Interviewer: The target is a FeoA-like domain protein from Clostridium, associated with ferrous iron transport: MTIYNMKVGQTGTVRDIIGDPRLAKRLKALGCVKGTQVKIKLVAPLGDPILISFRGFDLAIRKNDAKNIYLNV

The starting binder is this nanobody: QVQLQESGGGLVQAGGSLRLSCAASGRTSDIVMIAWFRQTPGKEREFVAAITWSGDEPLYADSVKGRLTISRGNAKNTVSLQMNVLKPDDTAVYYCAALIFVSGVPSLYWGQGTQVTVSS

With each chain numbered sequentially, rather than by an antibody scheme, where do they meet?

Designer: The target presents strands bearing hydrophobic L42, V43, L51, A60 and I61 and charged K39, K41 and D58, plus loops bearing A44, P45, D48, P49 and R62. The nanobody uses its framework and all three CDR loops. Every structure and outcome here is computed rather than measured.

Interviewer: The first trial pairs P106A and L108V in CDR3. P106 rests on target A60, I61 and R62, and L108 on L51 and D58. What happens?

Designer: Predicted affinity rises sharply, making this the working design. A106 keeps the proline's partners, while V108 keeps only L51. Binder F37 gains target K41, L99 gains L42, and E44 adds a salt bridge to K39. Smaller side chains may let the surfaces settle closer, though neither substitution can be credited alone.

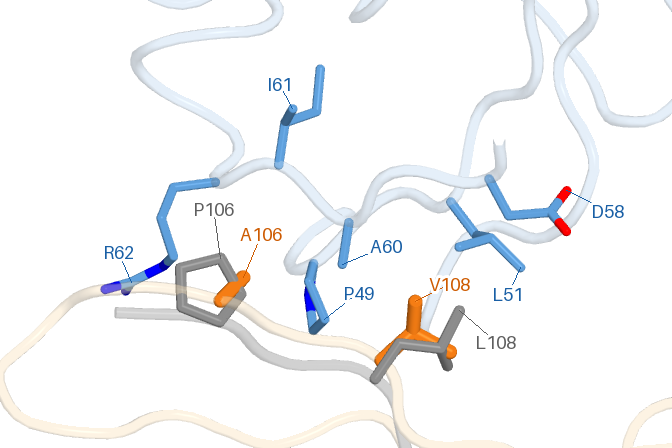
P106A and L108V near target L51, A60, I61 and R62, with old side chains gray, new ones orange and target residues blue. Only one of the repeated predictions is pictured each time, with dashes for its possible hydrogen bonds; the discussion ignores those that don't recur across predictions.

Interviewer: What about T52N in CDR2, where threonine lies against target P45?

Designer: It is expected to be a weaker binder, so T52 stays. Asparagine still meets P45, and the contacts don't explain the drop.

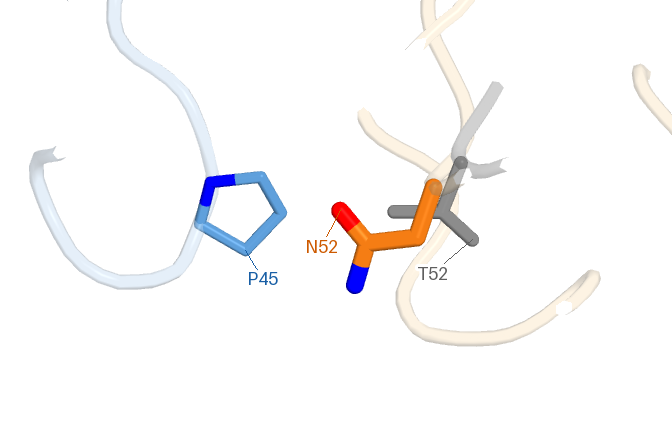
T52N beside target P45.

Interviewer: And V105S, at a CDR3 position that only grazes target R62?

Designer: That is predicted to be advantageous, and joins the working design. Serine also just grazes R62. Perhaps a polar group suits this lightly contacting spot beside a charge.

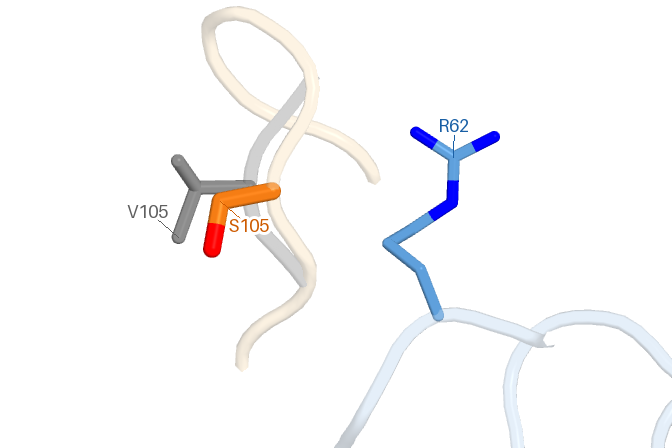
V105S beside target R62.

Interviewer: Next come M33Q and A106W. M33 in CDR1 covers target L42, A44 and P45, while A106 meets P49, A60, I61 and R62.

Designer: Predicted affinity falls steeply, and no reliable binding arrangement emerges. Tryptophan may be too bulky, or glutamine too polar for its patch; this trial cannot separate them.

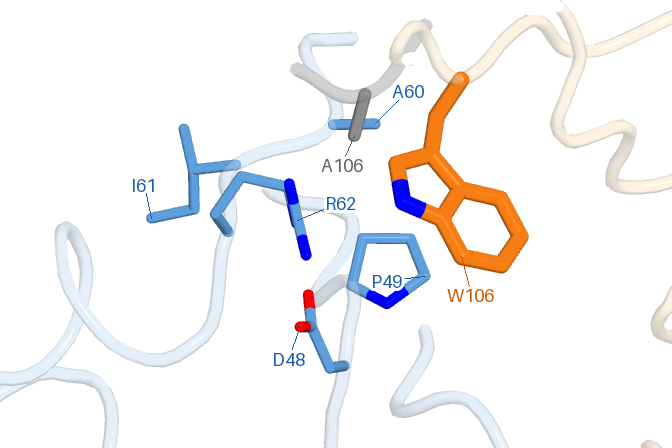
A106W with target D48, P49, A60, I61 and R62.

Interviewer: How do F101W and S105G fare? In CDR3, F101 contacts target D48, P49 and R62, and S105 brushes R62.

Designer: They are predicted to be tolerated, without gain, and aren't kept. Both positions retain their partners. Binder V108 picks up target D58, but A106 loses I61 and R62, so the larger ring seems to add little.

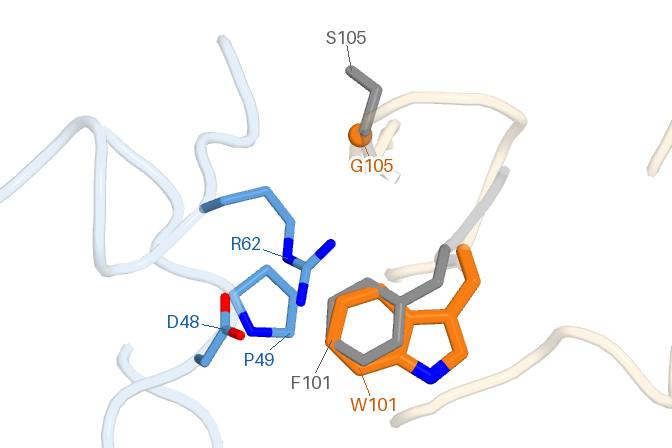
F101W and S105G near target D48, P49 and R62.

Interviewer: Now E57I, F101T, S103G and G104T. E57 in CDR2 lies on target P45, and F101 on D48, P49 and R62. S103 has no consistent partner, and G104 makes a backbone hydrogen bond to R62.

Designer: This is expected to be a stronger binder, and all four enter the working design. I57 stays on P45, and T101 keeps P49 and R62. The backbone bond passes to G103, leaving T104 marginal. Isoleucine may suit the proline ring, and glycine may help the loop turn, but no single contribution is isolated.

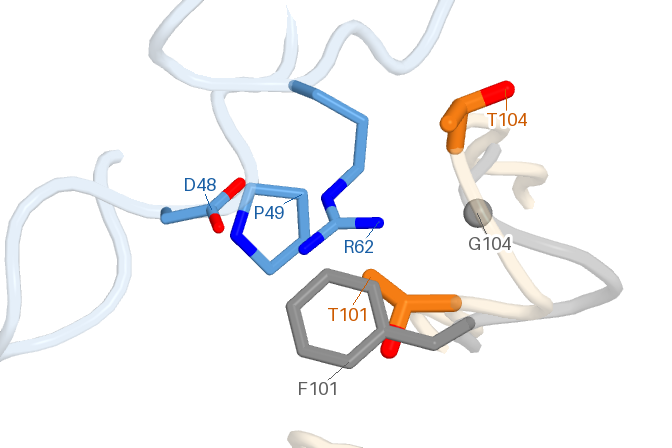
F101T and G104T near target D48, P49 and R62.

Interviewer: Consider L99F, T101Y, T104S and S105G, all in CDR3. L99 sits against target L42, P49 and L51, T101 against P49 and R62, and the other two skim R62.

Designer: The set is predicted to be damaging. F99 adds target A60, as does V108, and Y101 hydrogen-bonds to D48. Yet binder M33 loses P45, F37 loses K41, and A50 loses L42. The rings may win local contacts by displacing the rest of the nanobody.

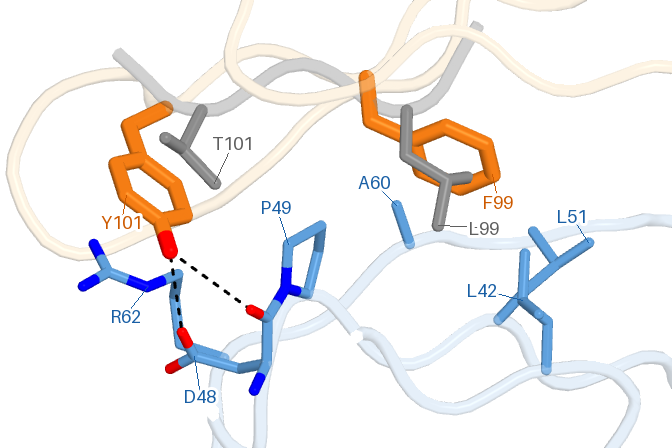
L99F and T101Y near target L42, D48, P49, L51 and R62.

Interviewer: What does T52N do in the current working design, with T52 still on target P45?

Designer: Predicted affinity holds steady, and threonine stays. N52 now hardly reaches P45. Its earlier cost apparently depends on the surrounding sequence.

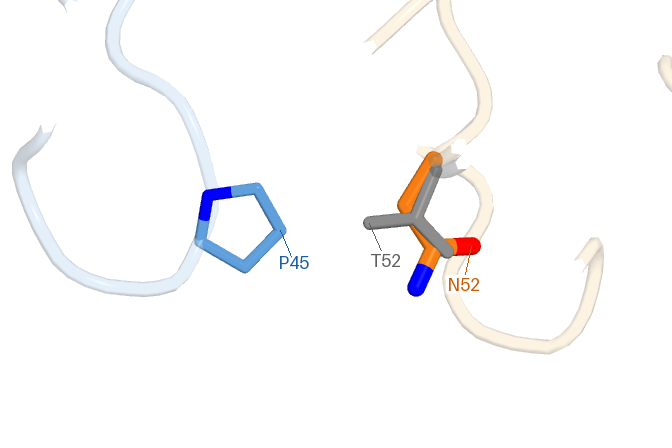
T52N next to target P45.

Interviewer: And M33S with S54K? M33 covers target L42, A44 and P45; S54 in CDR2 has no regular contact.

Designer: The pair is predicted to be tolerated, but isn't adopted. S33 only brushes A44 and P45, and K54 finds no partner. Binder A50 shifts from target L42 to P45, L59 reaches P45, and T52 reaches L46, while I57 loses P45 and L99 loses L51. This repacking may offset the missing methionine.

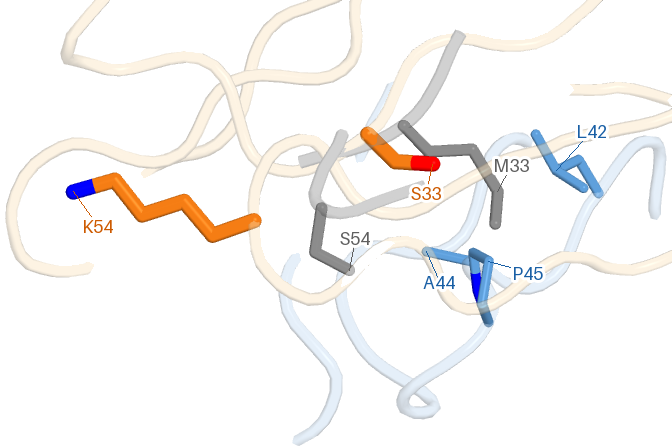
M33S and S54K, with target L42, A44 and P45.

Interviewer: Take T101H, T104Y, A106T and V108F. T101 meets target P49 and R62, T104 skims R62, A106 meets A60, I61 and R62, and V108 meets L51.

Designer: This is expected to be a much weaker binder, with no dependable placement on the target. Every side chain grows, so crowding along CDR3 is plausible, though the culprit is unknown.

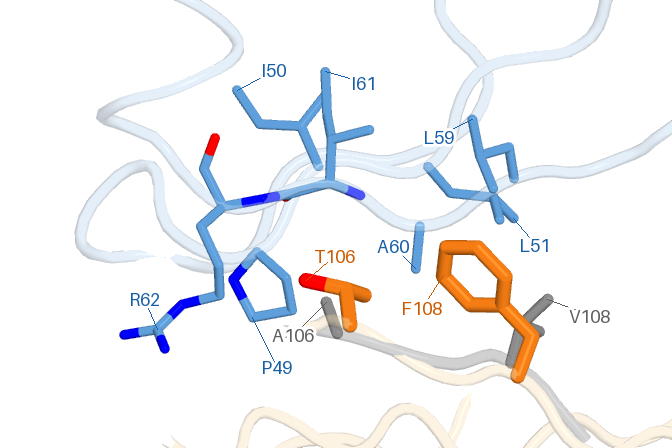
A106T and V108F laid onto the earlier design's pose, near target P49, L51, A60, I61 and R62.

Interviewer: What of L99Y alone, replacing the leucine against target L42, P49 and L51?

Designer: Predicted affinity falls a long way, and the nanobody docks differently. Y99 keeps L42 but trades P49 and L51 for A44 and P45. The hydrophobic spot probably cannot accommodate a long ring with a hydroxyl.

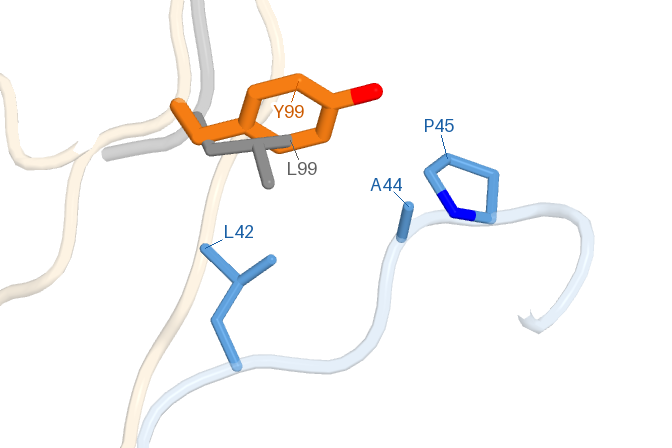
L99Y near target L42, A44 and P45, with the old binder laid onto the new pose.

Interviewer: And L99H, replacing that same leucine?

Designer: It is predicted to be severely damaging, again with a changed orientation. H99 meets target L42 and A44. Histidine is smaller than tyrosine, so flat shape or polarity likely matters beyond size.

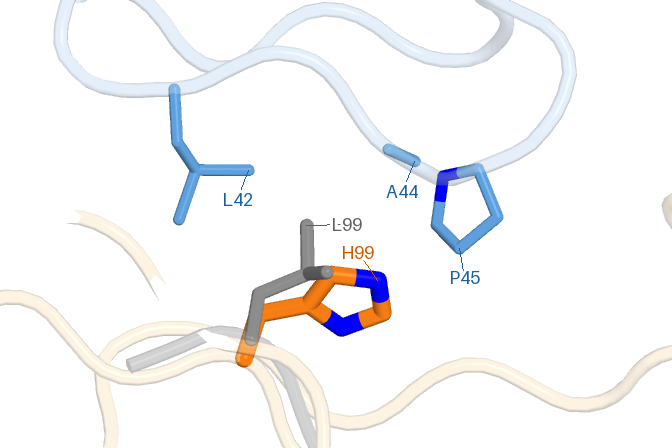
L99H near target L42, A44 and P45, with the old binder laid onto the new pose.

Interviewer: Suppose T52N and S54K come together, with T52 on target P45 and S54 free?

Designer: Predicted affinity is about unchanged, as it was for T52N alone, and neither is kept. N52 grazes P45, and the lysine again finds nothing to pair with.

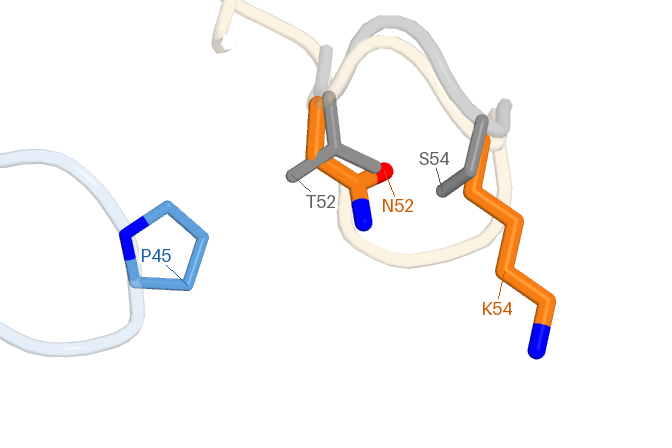
T52N and S54K, with target P45.

Interviewer: Then A35G, L59D, S105K and A106I. A35 in CDR1 brushes target L42, the binder's L59 in CDR2 brushes L42 and V43, S105 skims R62, and A106 contacts A60, I61 and R62.

Designer: Together they are predicted to be highly damaging, leaving no trustworthy complex. Possible causes include aspartate beside hydrophobic residues, lysine near arginine, and extra bulk at 106.

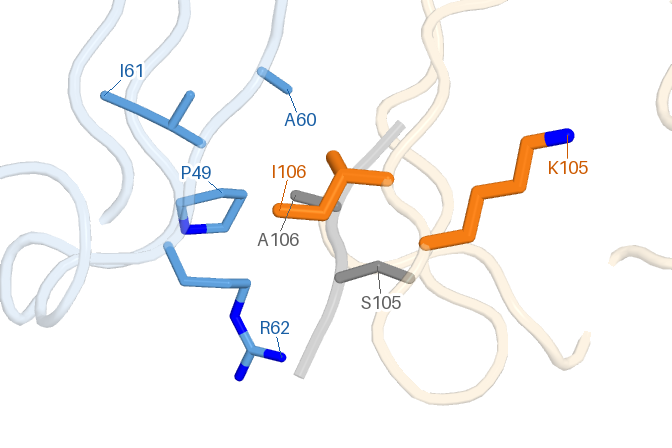
A106I and S105K near target P49, A60, I61 and R62.

Interviewer: How about T101R and A106F? T101 touches target P49 and R62, and A106 touches A60, I61 and R62.

Designer: Predicted affinity falls. F106 spreads onto D48 and P49, but R101 has no lasting contact. Binder L59 gains target P45, while E44 loses its K39 salt bridge, L99 loses L51, and G103 loses its R62 bond. The ring may wedge the surfaces apart, or the arginines may repel.

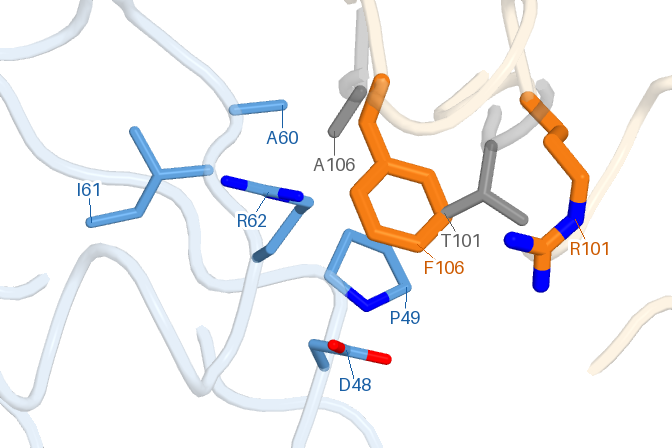
A106F and T101R near target D48, P49, A60, I61 and R62.

Interviewer: And I57P with S107A? I57 lies on target P45, and S107 in CDR3 lightly touches A60.

Designer: They are predicted to be tolerated, and the working design stands. A107 stays marginal. P57 leaves P45, but binder D56 takes up that contact, which may compensate.

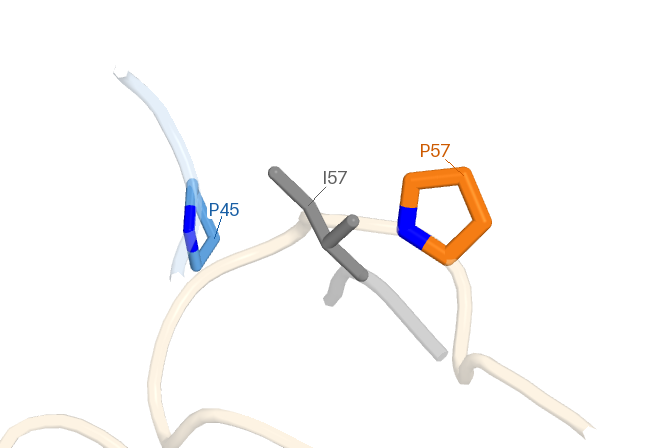
I57P, with target P45.

Interviewer: What follows from V32A, L59Y, L99P and S105K? V32 in CDR1 contacts target P49, the binder's L59 brushes L42 and V43, L99 meets L42, P49 and L51, and S105 skims R62.

Designer: This is expected to be a far weaker binder. P99 keeps only L42, A32 merely brushes A44 and P45, Y59 disengages, and K105 still skims R62. Binder V108 gains target A60, but E44 loses K39, A50 loses L42, and I57 loses P45. Uncovering P49 and L51 probably contributes, though the four effects are entangled.

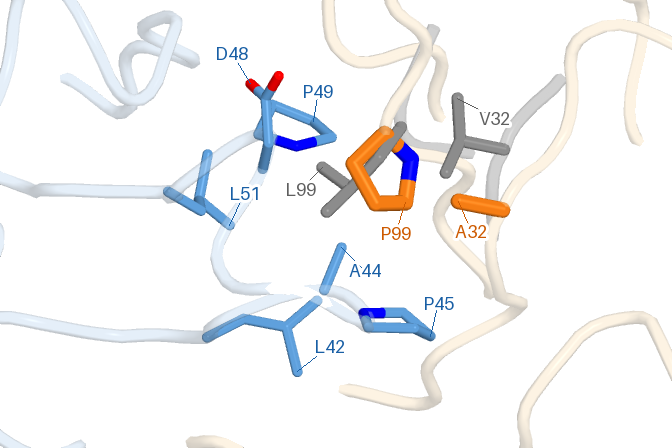
L99P and V32A near target L42, A44, P45, P49 and L51.

Interviewer: Which design comes out best overall?

Designer: The working design from the sixth trial, predicted to bind far more strongly than the start. It carries E57I, F101T, S103G, G104T, V105S, P106A and L108V: QVQLQESGGGLVQAGGSLRLSCAASGRTSDIVMIAWFRQTPGKEREFVAAITWSGDIPLYADSVKGRLTISRGNAKNTVSLQMNVLKPDDTAVYYCAALITVGTSASVYWGQGTQVTVSS

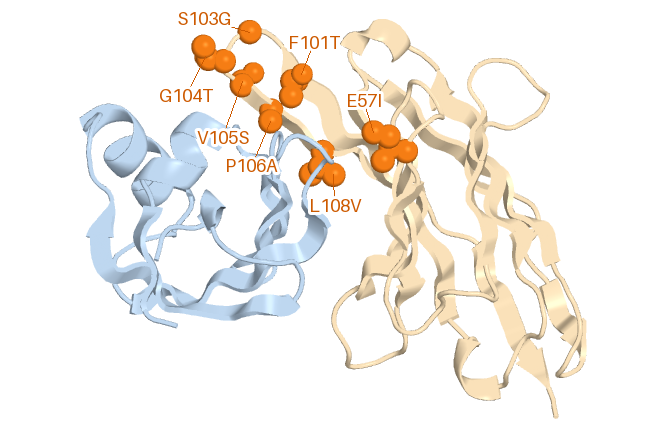
The whole final complex, target pale blue and binder pale orange, with side chains that differ from the start as orange spheres.

Interviewer: So what does this target want from a binder?

Designer: The predictions favor hydrophobic cover for target L42, P49 and L51, centered on binder L99 and supported by V32, F37, F47, A50 and V108. In the framework, E44 pairs with target K39 and K41, while R45 and W110 meet D58. Those framework residues were never varied, so their importance is inferred from contacts.

Along target A60, I61 and R62, the predictions favor a compact CDR3: alanine at 106, serine over valine at 105, and a backbone bond from G103. Threonine suffices at 101. Binder positions 33, 52 and 57, around target P45, are more forgiving, and 54 gains nothing from lysine.

They disfavor tyrosine or histidine at 99, and every combination that enlarges A106 or otherwise replaces L99 also fares worse. Extra contacts from one large side chain seem to be a poor trade when the rest of the interface loosens.